# Replacements in a minibinder against ribosomal protein L22

The starting design was a 66-residue minibinder that laid two helices against a helix-and-loop patch of 50S ribosomal protein L22 from Katanobacteria. All structures and binding outcomes described here were computed, not measured.

Target sequence: MNNEVVIKSKYMNAKVSMSKAIDIARFVRGMRVADALNFLHYNKRKASDIIFETLKSAIANASHNYKVESKDLFVQDVLLGPGHTRKWRRFAAKGRTNQLLRRTSNVTVILGVSSPKLEKKEATNE

Starting design: HDSEEEVEEFKEKMEHMMDIMMDKMIDMLEGGELDDDSMEMMMDMMASYYKGAMEKLKKMEEEAQQ

Backbone model:
Amino acid sequence: MNNEVVIKSKYMNAKVSMSKAIDIARFVRGMRVADALNFLHYNKRKASDIIFETLKSAIANASHNYKVESKDLFVQDVLLGPGHTRKWRRFAAKGRTNQLLRRTSNVTVILGVSSPKLEKKEATNE
Amino acid sequence: HDSEEEVEEFKEKMEHMMDIMMDKMIDMLEGGELDDDSMEMMMDMMASYYKGAMEKLKKMEEEAQQ
């Protein structure tokens, strides 16, 4: 078990496929929560909305459970796993039916505490 | 008349966000796991942010003229 504080929130079976969410997840990873919220707020993608809500929940968990303010938080990771798959049937022309698969994803936002707030613009090793 | 300060503050936020997104793109390119579909998606996400933020900025500038 790591000694670090790990703050997380999950959104189960979000109505978004993993493939649509994974690039957004990779993009916001490492951002301060304020920057991630700003980015996600102005994206009109469904996956952005899901990650935005999950991030807000994680920030609230941090404040409530650990008394860590958002200014000290960054997005450590956004994990995606398969949720359940919904089957949907739709009638096509001429009486044929199309079977539609609606994939879902489980979204986990993990926050880390960044104190001090110095970014890695300087060489920190050695 | 403090609306001009709000407009400038928003512009600074946009500039910082664009810098962060560009740095992220560069970091992912250097990481070597960026395929053509992922690159297109990321450029589209940056464009979507810019478009949405510019629409908000335009509204703020219009309100400041009143």
């Amino acid at each position: 078990m790591n000694n670090e504080v790990v703050i997380k929130s999950k959104y189960m079976n979000a109505k978004v496929s993993m493939s649509k969410a994974i690039d957004i997840a990779r993009f916001v990873r490492g951002m301060r929560v304020a920057d991630a919220l700003n980015f996600l707020h102005y994206n009109k993608r469904k996956a952005s909305d899901i990650i935005f809500e999950t991030l807000k929940s994680a920030i609230a968990n941090a404040s409530h459970n650990y008394k860590v303010e958002s200014k000290d938080l960054f997005v450590q990771d956004v994990l995606l796993g398969p949720g359940h798959t919904r089957k949907w049937r739709r009638f096509a022309a001429k009486g044929r039916t199309n079977q539609l698969l609606r994939r879902t994803s489980n979204v986990t936002v993990i926050l880390g505490v960044s104190s001090p707030k110095l970014e890695k613009k300087e060489a920190t090793n050695e | 008349h403090d609306s001009e300060e709000e407009v400038e503050e928003f512009k600074e936020k946009m500039e910082h966000m664009m810098d962060i997104m560009m740095d992220k793109m560069i970091d992912m390119l250097e990481g070597g796991e960026l395929d053509d579909d992922s690159m297109e998606m990321m450029m589209d996400m940056m464009a979507s942010y810019y478009k949405g933020a510019m629409e908000k900025l335009k509204k703020m500038e219009e309100e400041a003229q009143q």

Binder methionines covered the target's hydrophobic I24, F27, M31 and F39. The binder's K24 reached the target backbone at R26 and R29, while its F10, Y49 and K56 gathered around target Y42. Each mutant was made from the running best, initially this design.

## M28L and K56F

Binder M28 rested against target R26, and K56 against target Y42. The predicted effect of replacing both was neutral, and neither replacement was kept. L28 only grazed target F27, F56 still met Y42, and the salt bridge from binder D44 to target R45 disappeared. An aromatic partner for Y42 offered no evident advantage in this pairing.

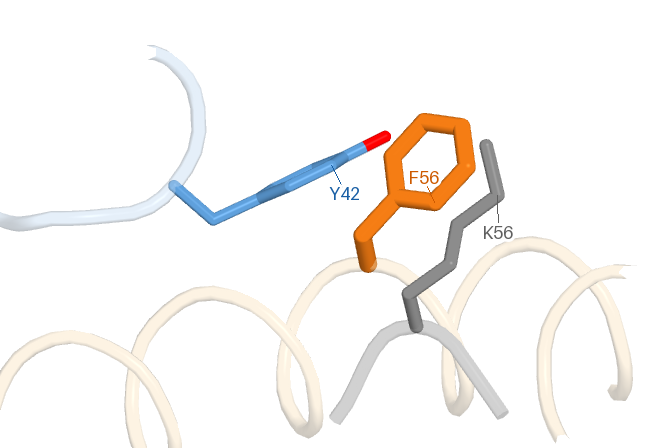
K56F beside target Y42, with the old side chain gray, the new one orange and the target residue blue. Throughout, dashed lines are the polar contacts of just the one model drawn; a bond that most other predictions lack is treated as absent in the text.

## I20V, K24Q, D27R and S48G

I20 contacted target M31 and D35, and K24 hydrogen-bonded to the target backbone. D27 had no steady partner, and S48 brushed target Y42 and N43. Swapped into the running best, these replacements boosted predicted binding and were carried forward.

V20 preserved the packing, and G48 grazed Y42. Q24 hydrogen-bonded to the backbone of target F27 and R29 while lying against F27 and M31, and binder R27 also bonded to the R29 backbone. Loops often leave backbone groups available for such bonds, which may explain the gain, although no replacement was tested alone.

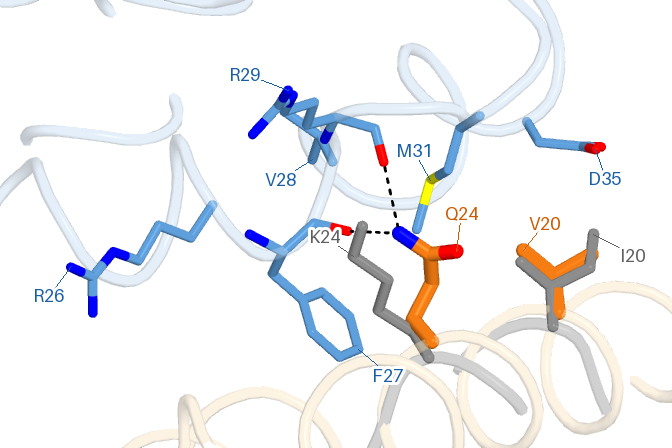
K24Q and I20V with target F27, R29, M31 and D35.

## Q24W and Y49T

Q24 held the target backbone, while Y49, in helix 2, hydrogen-bonded to target N38 and packed against N38, F39 and Y42. The mutant was predicted to engage the target far less strongly than the running best and was discarded. It could not be placed reliably, perhaps because both helices had lost an anchor.

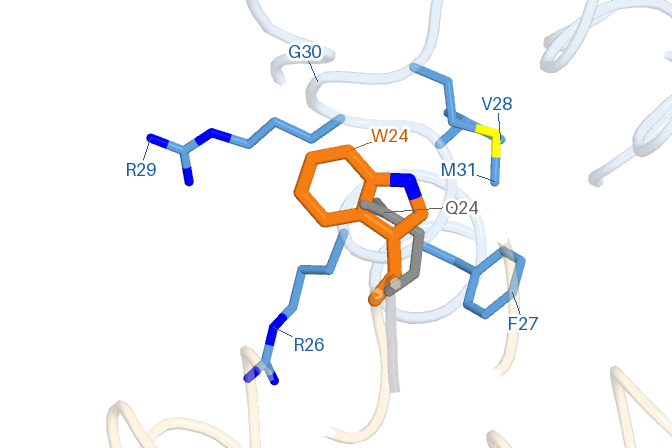
Q24W near target F27, R29 and M31.

## Q24E, E33D, M41L and K56R

Besides the backbone-binding Q24, this mutant altered loop residue E33, which skimmed target R26, and M41 and K56, which met target D23 and Y42, respectively. The computed effect was strongly unfavorable, and the set was dropped. No dependable binding geometry emerged. Glutamate lacks glutamine's amide donor, a plausible cause that could not be separated from the other replacements.

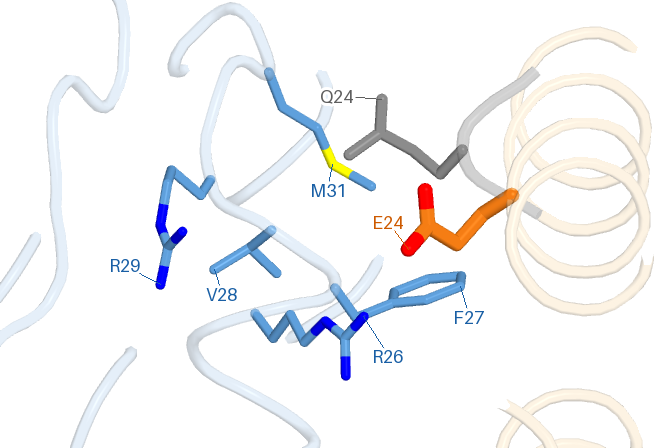
Q24E near target R26, F27 and R29.

## Q24M and R27Q

Both original side chains hydrogen-bonded to the backbone of target R29. Replacing them severely impaired predicted binding, so the running best stood. The mutant's position on the target was uncertain. Methionine approximates glutamine's size but cannot donate a side-chain hydrogen bond, suggesting that filling the space was insufficient, though losing R27 may also have mattered.

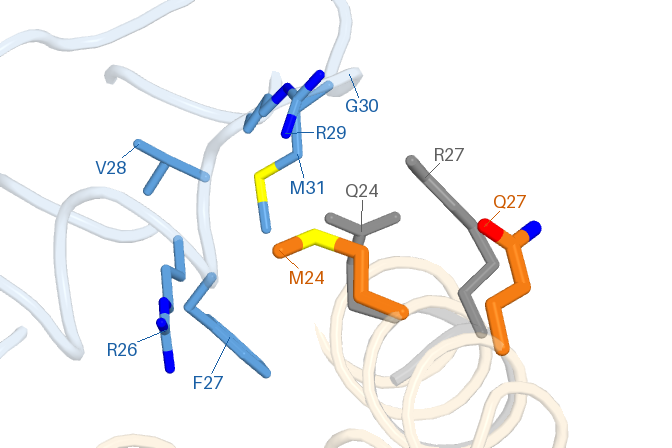
Q24M and R27Q overlaid on the earlier design's pose, with target F27, R29 and M31.

## M42S and Y49F

M42 lay against target F27, and Y49 spanned target N38, F39 and Y42. This mutant was modelled as engaging the target far more weakly and was set aside. With no reliable pose to inspect, the likely causes were reduced hydrophobic cover of F27, a poorer fit at position 49, or both.

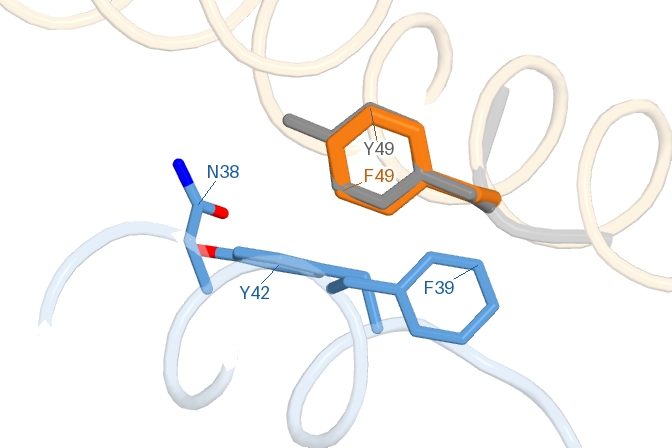
Y49F overlaid on the earlier design's pose, with target N38, F39 and Y42.

## F10Y and H16R

F10 packed against target Y42, and H16 hydrogen-bonded to target D35. The prediction for this pair was unfavorable, and it was not kept. Y10 hydrogen-bonded to Y42 and R16 formed a salt bridge with D35, but R16 also approached target R32, and binder K56 left Y42. Charge repulsion and lost packing may have outweighed the new bonds.

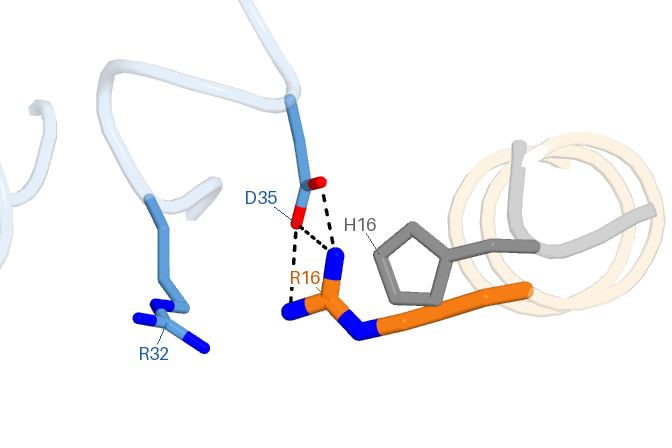
H16R with target R32 and D35.

## Y49V and K56H

Y49 covered target N38, F39 and Y42, and K56 also met Y42. These replacements sharply weakened predicted binding and were discarded. No trustworthy placement was found. Valine was probably too short to span the surface that tyrosine had covered, although H56 may have contributed.

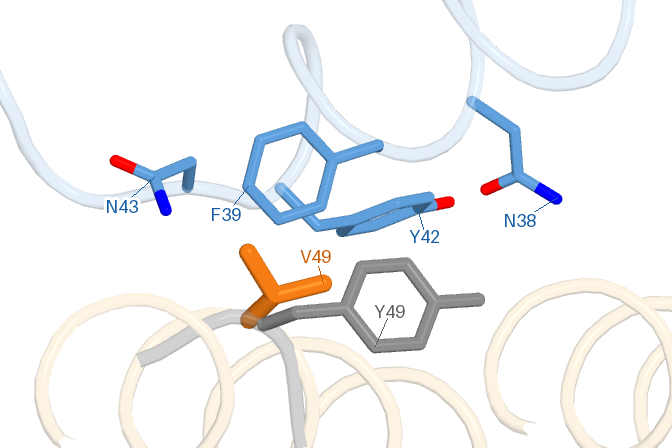
Y49V overlaid on the earlier design's pose, with target N38, F39, Y42 and N43.

## S38R and M45L

In helix 2, S38 had no lasting contact, whereas M45 sat among target D23, I24, F27 and F39. The mutant was predicted to engage the target more strongly and became the running best. L45 retained D23, I24 and F27, traded F39 for target R45, and made a backbone hydrogen bond to target N43. R38 leaned on target R26 despite their like charges. Branched leucine may have fitted better, but its share was not isolated.

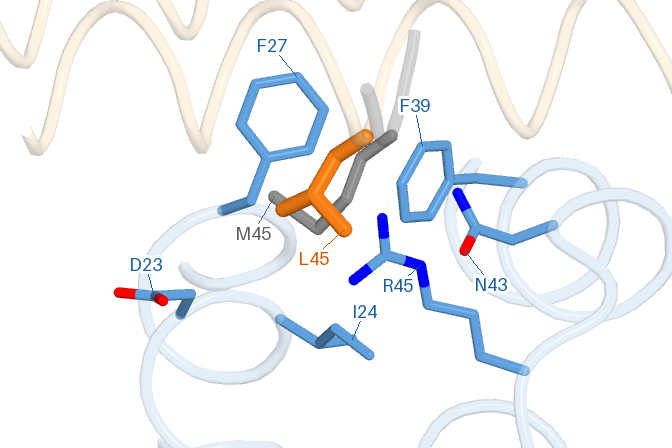
M45L among target D23, I24, F27, F39, N43 and R45.

## F10E and M25W

In helix 1, F10 contacted target Y42, and M25 target F27. The computed effect was unfavorable, and both replacements were dropped. E10 and W25 only brushed those partners, and binder L45 lost its hold on target D23, F27 and N43. Poorer packing around both aromatic rings was the likely cause.

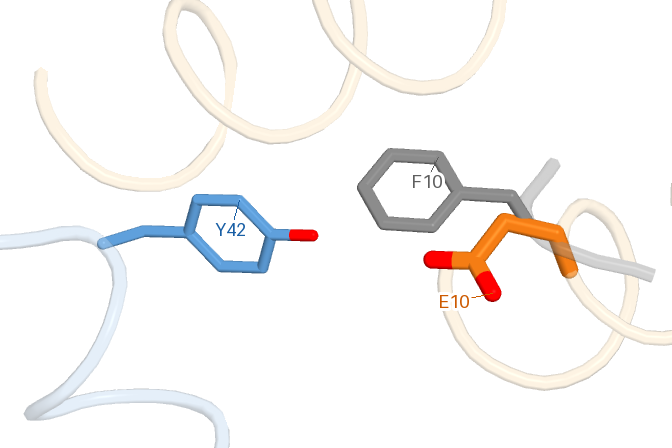
F10E beside target Y42.

## R27D and Y49T

In the running best, R27 now only grazed target R29, while Y49 lay across target N38, F39 and Y42. The pair greatly impaired predicted binding and was not retained. D27 skimmed target R26. T49 kept F39 and Y42 and hydrogen-bonded to target N43 but left N38, and binder M17 shifted from target D35 and F39 to Y42. The smaller side chain may have let the helices slip.

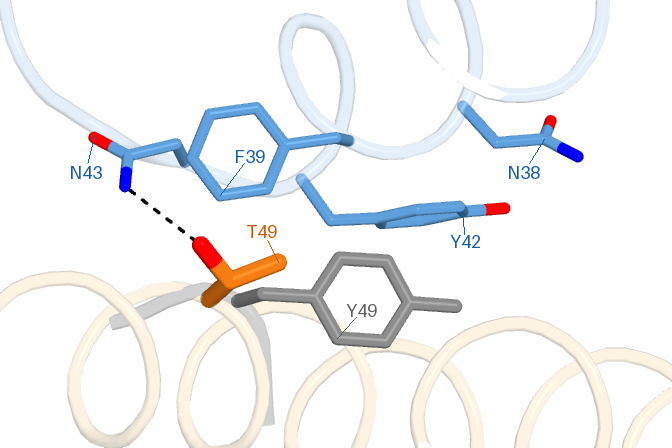
Y49T with target N38, F39, Y42 and N43.

## D23R and M41A

Binder D23 had no steady partner, and M41 rested on the target's own D23. This mutant was modelled as binding more strongly, and both replacements were carried forward. R23 made no lasting contact, A41 scarcely reached target D23, and binder H16 regained packing against target D35. These contacts did not clearly explain the gain.

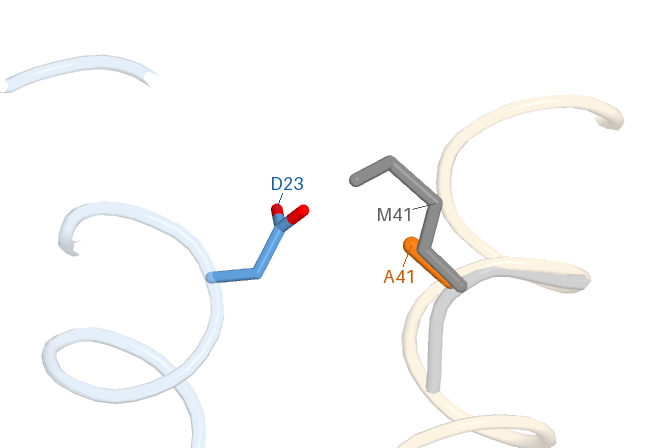
M41A beside target D23.

## K13Q and G31E

Neither helix 1 residue touched the target consistently. The predicted effect was neutral, and the running best stood. Q13 hydrogen-bonded to target N38, and E31 formed a salt bridge with target R29. Binder Y49 lost its own bond to N38, so the new contacts may partly have substituted for an existing one.

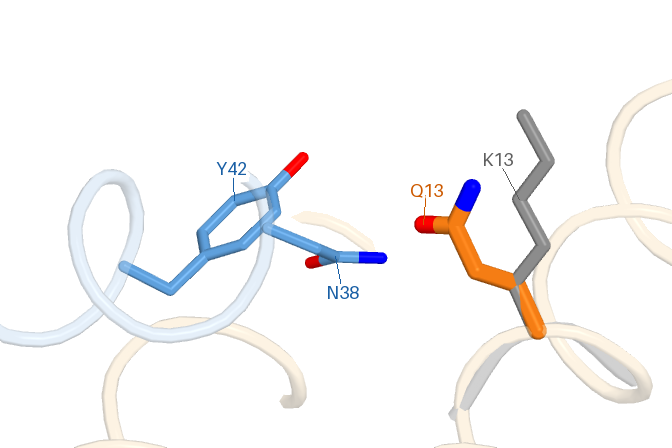
K13Q with target N38 and Y42.

## M21Q, R27F, L45A and Y49F

M21 lay against target F27 and F39, and R27 bonded to the target's R29 backbone. L45 sat among target D23, I24, F27 and R45, and Y49 covered target N38, F39 and Y42. Together the replacements severely weakened predicted binding and were discarded.

Q21 kept its neighbors, but position 27 lost contact, A45 retained only the backbone bond to target N43, and F49 left N38. A polar amide against aromatic rings and the loss of leucine's packing were both plausible causes.

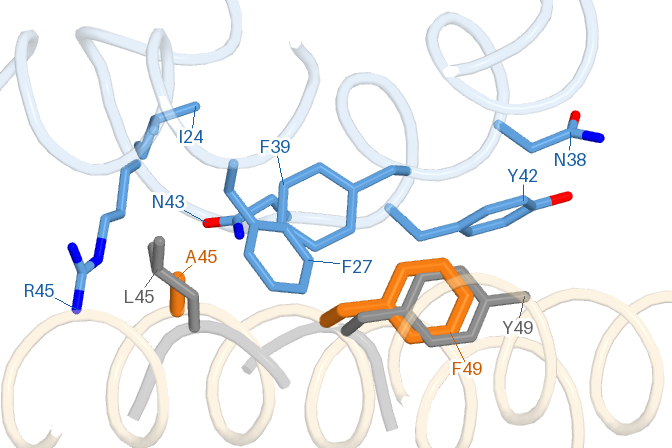
L45A and Y49F with target I24, F27, N38, F39, Y42 and N43.

## V20F, M21L, R38D and A41K

V20 met target M31 and D35, and M21 target F27 and F39. R38 lay near target R26, and A41 brushed target D23. The mutant was predicted to engage the target far less strongly and was set aside.

L21 kept its partners and K41 reached D23. D38 formed a salt bridge with R26 but approached the like-charged D23. F20 and binder H16 both left D35, and binder Q24 left M31, suggesting that phenylalanine had crowded this stretch of helix 1.

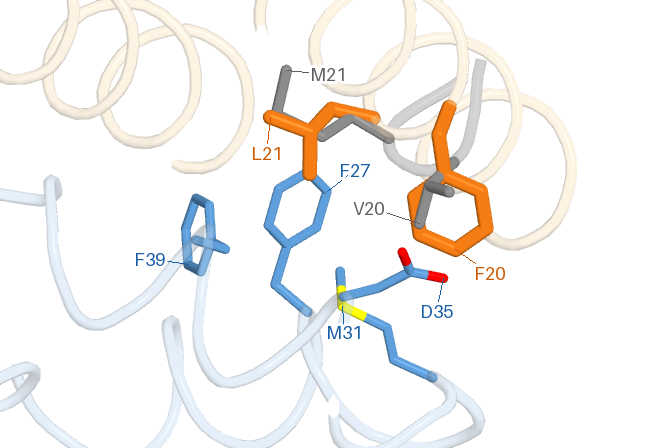
M21L and V20F with target F27, M31, D35 and F39.

## D36P and Q65A

These residues, toward opposite ends of helix 2, had no steady target partner. The computed effect was neutral, and neither replacement was kept. Both new residues also stayed off the interface, which probably explains the tolerance, although binder Y49 lost its hydrogen bond to target N38.

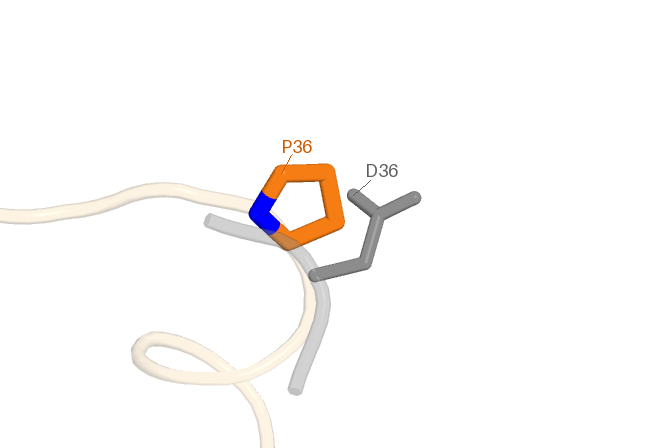
D36P, with no target residue near enough to be drawn.

## The final design

The overall best carried I20V, D23R, K24Q, D27R, S38R, M41A, M45L and S48G. It was predicted to bind far better than the starting design, with a confidently modelled interface.

Final design: HDSEEEVEEFKEKMEHMMDVMMRQMIRMLEGGELDDDRMEAMMDLMAGYYKGAMEKLKKMEEEAQQ

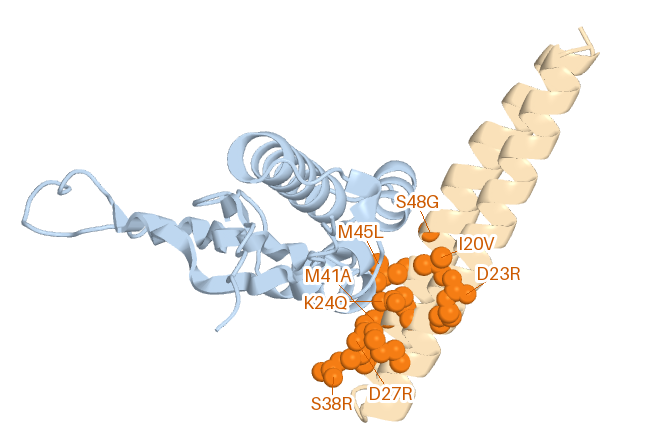
The final complex, with the target pale blue, the binder pale orange and side chains that differ from the start as orange spheres.

## What the target wants from a binder

The predictions favored hydrophobic cover of target I24, F27, M31 and F39, supplied mainly by binder M17, V20, M21, M42 and L45, with binder F10 and K56 against target Y42. They also favored glutamine at 24 to bond to the target backbone, supported by arginine at 27, and tyrosine at 49 across target N38, F39 and Y42. Every mutant that replaced Q24 or Y49 fared far worse, though always alongside other replacements. The tyrosine's hydrogen bond to N38 was twice lost without predicted cost, so its overall fit may matter more.

The predictions disfavored sets that put small or polar side chains at binder positions 21, 42 or 45, glutamate at 10, bulky rings at 20 or 25, or arginine at 16 near target R32. Extra polar contacts from positions 13 and 31 brought no predicted gain.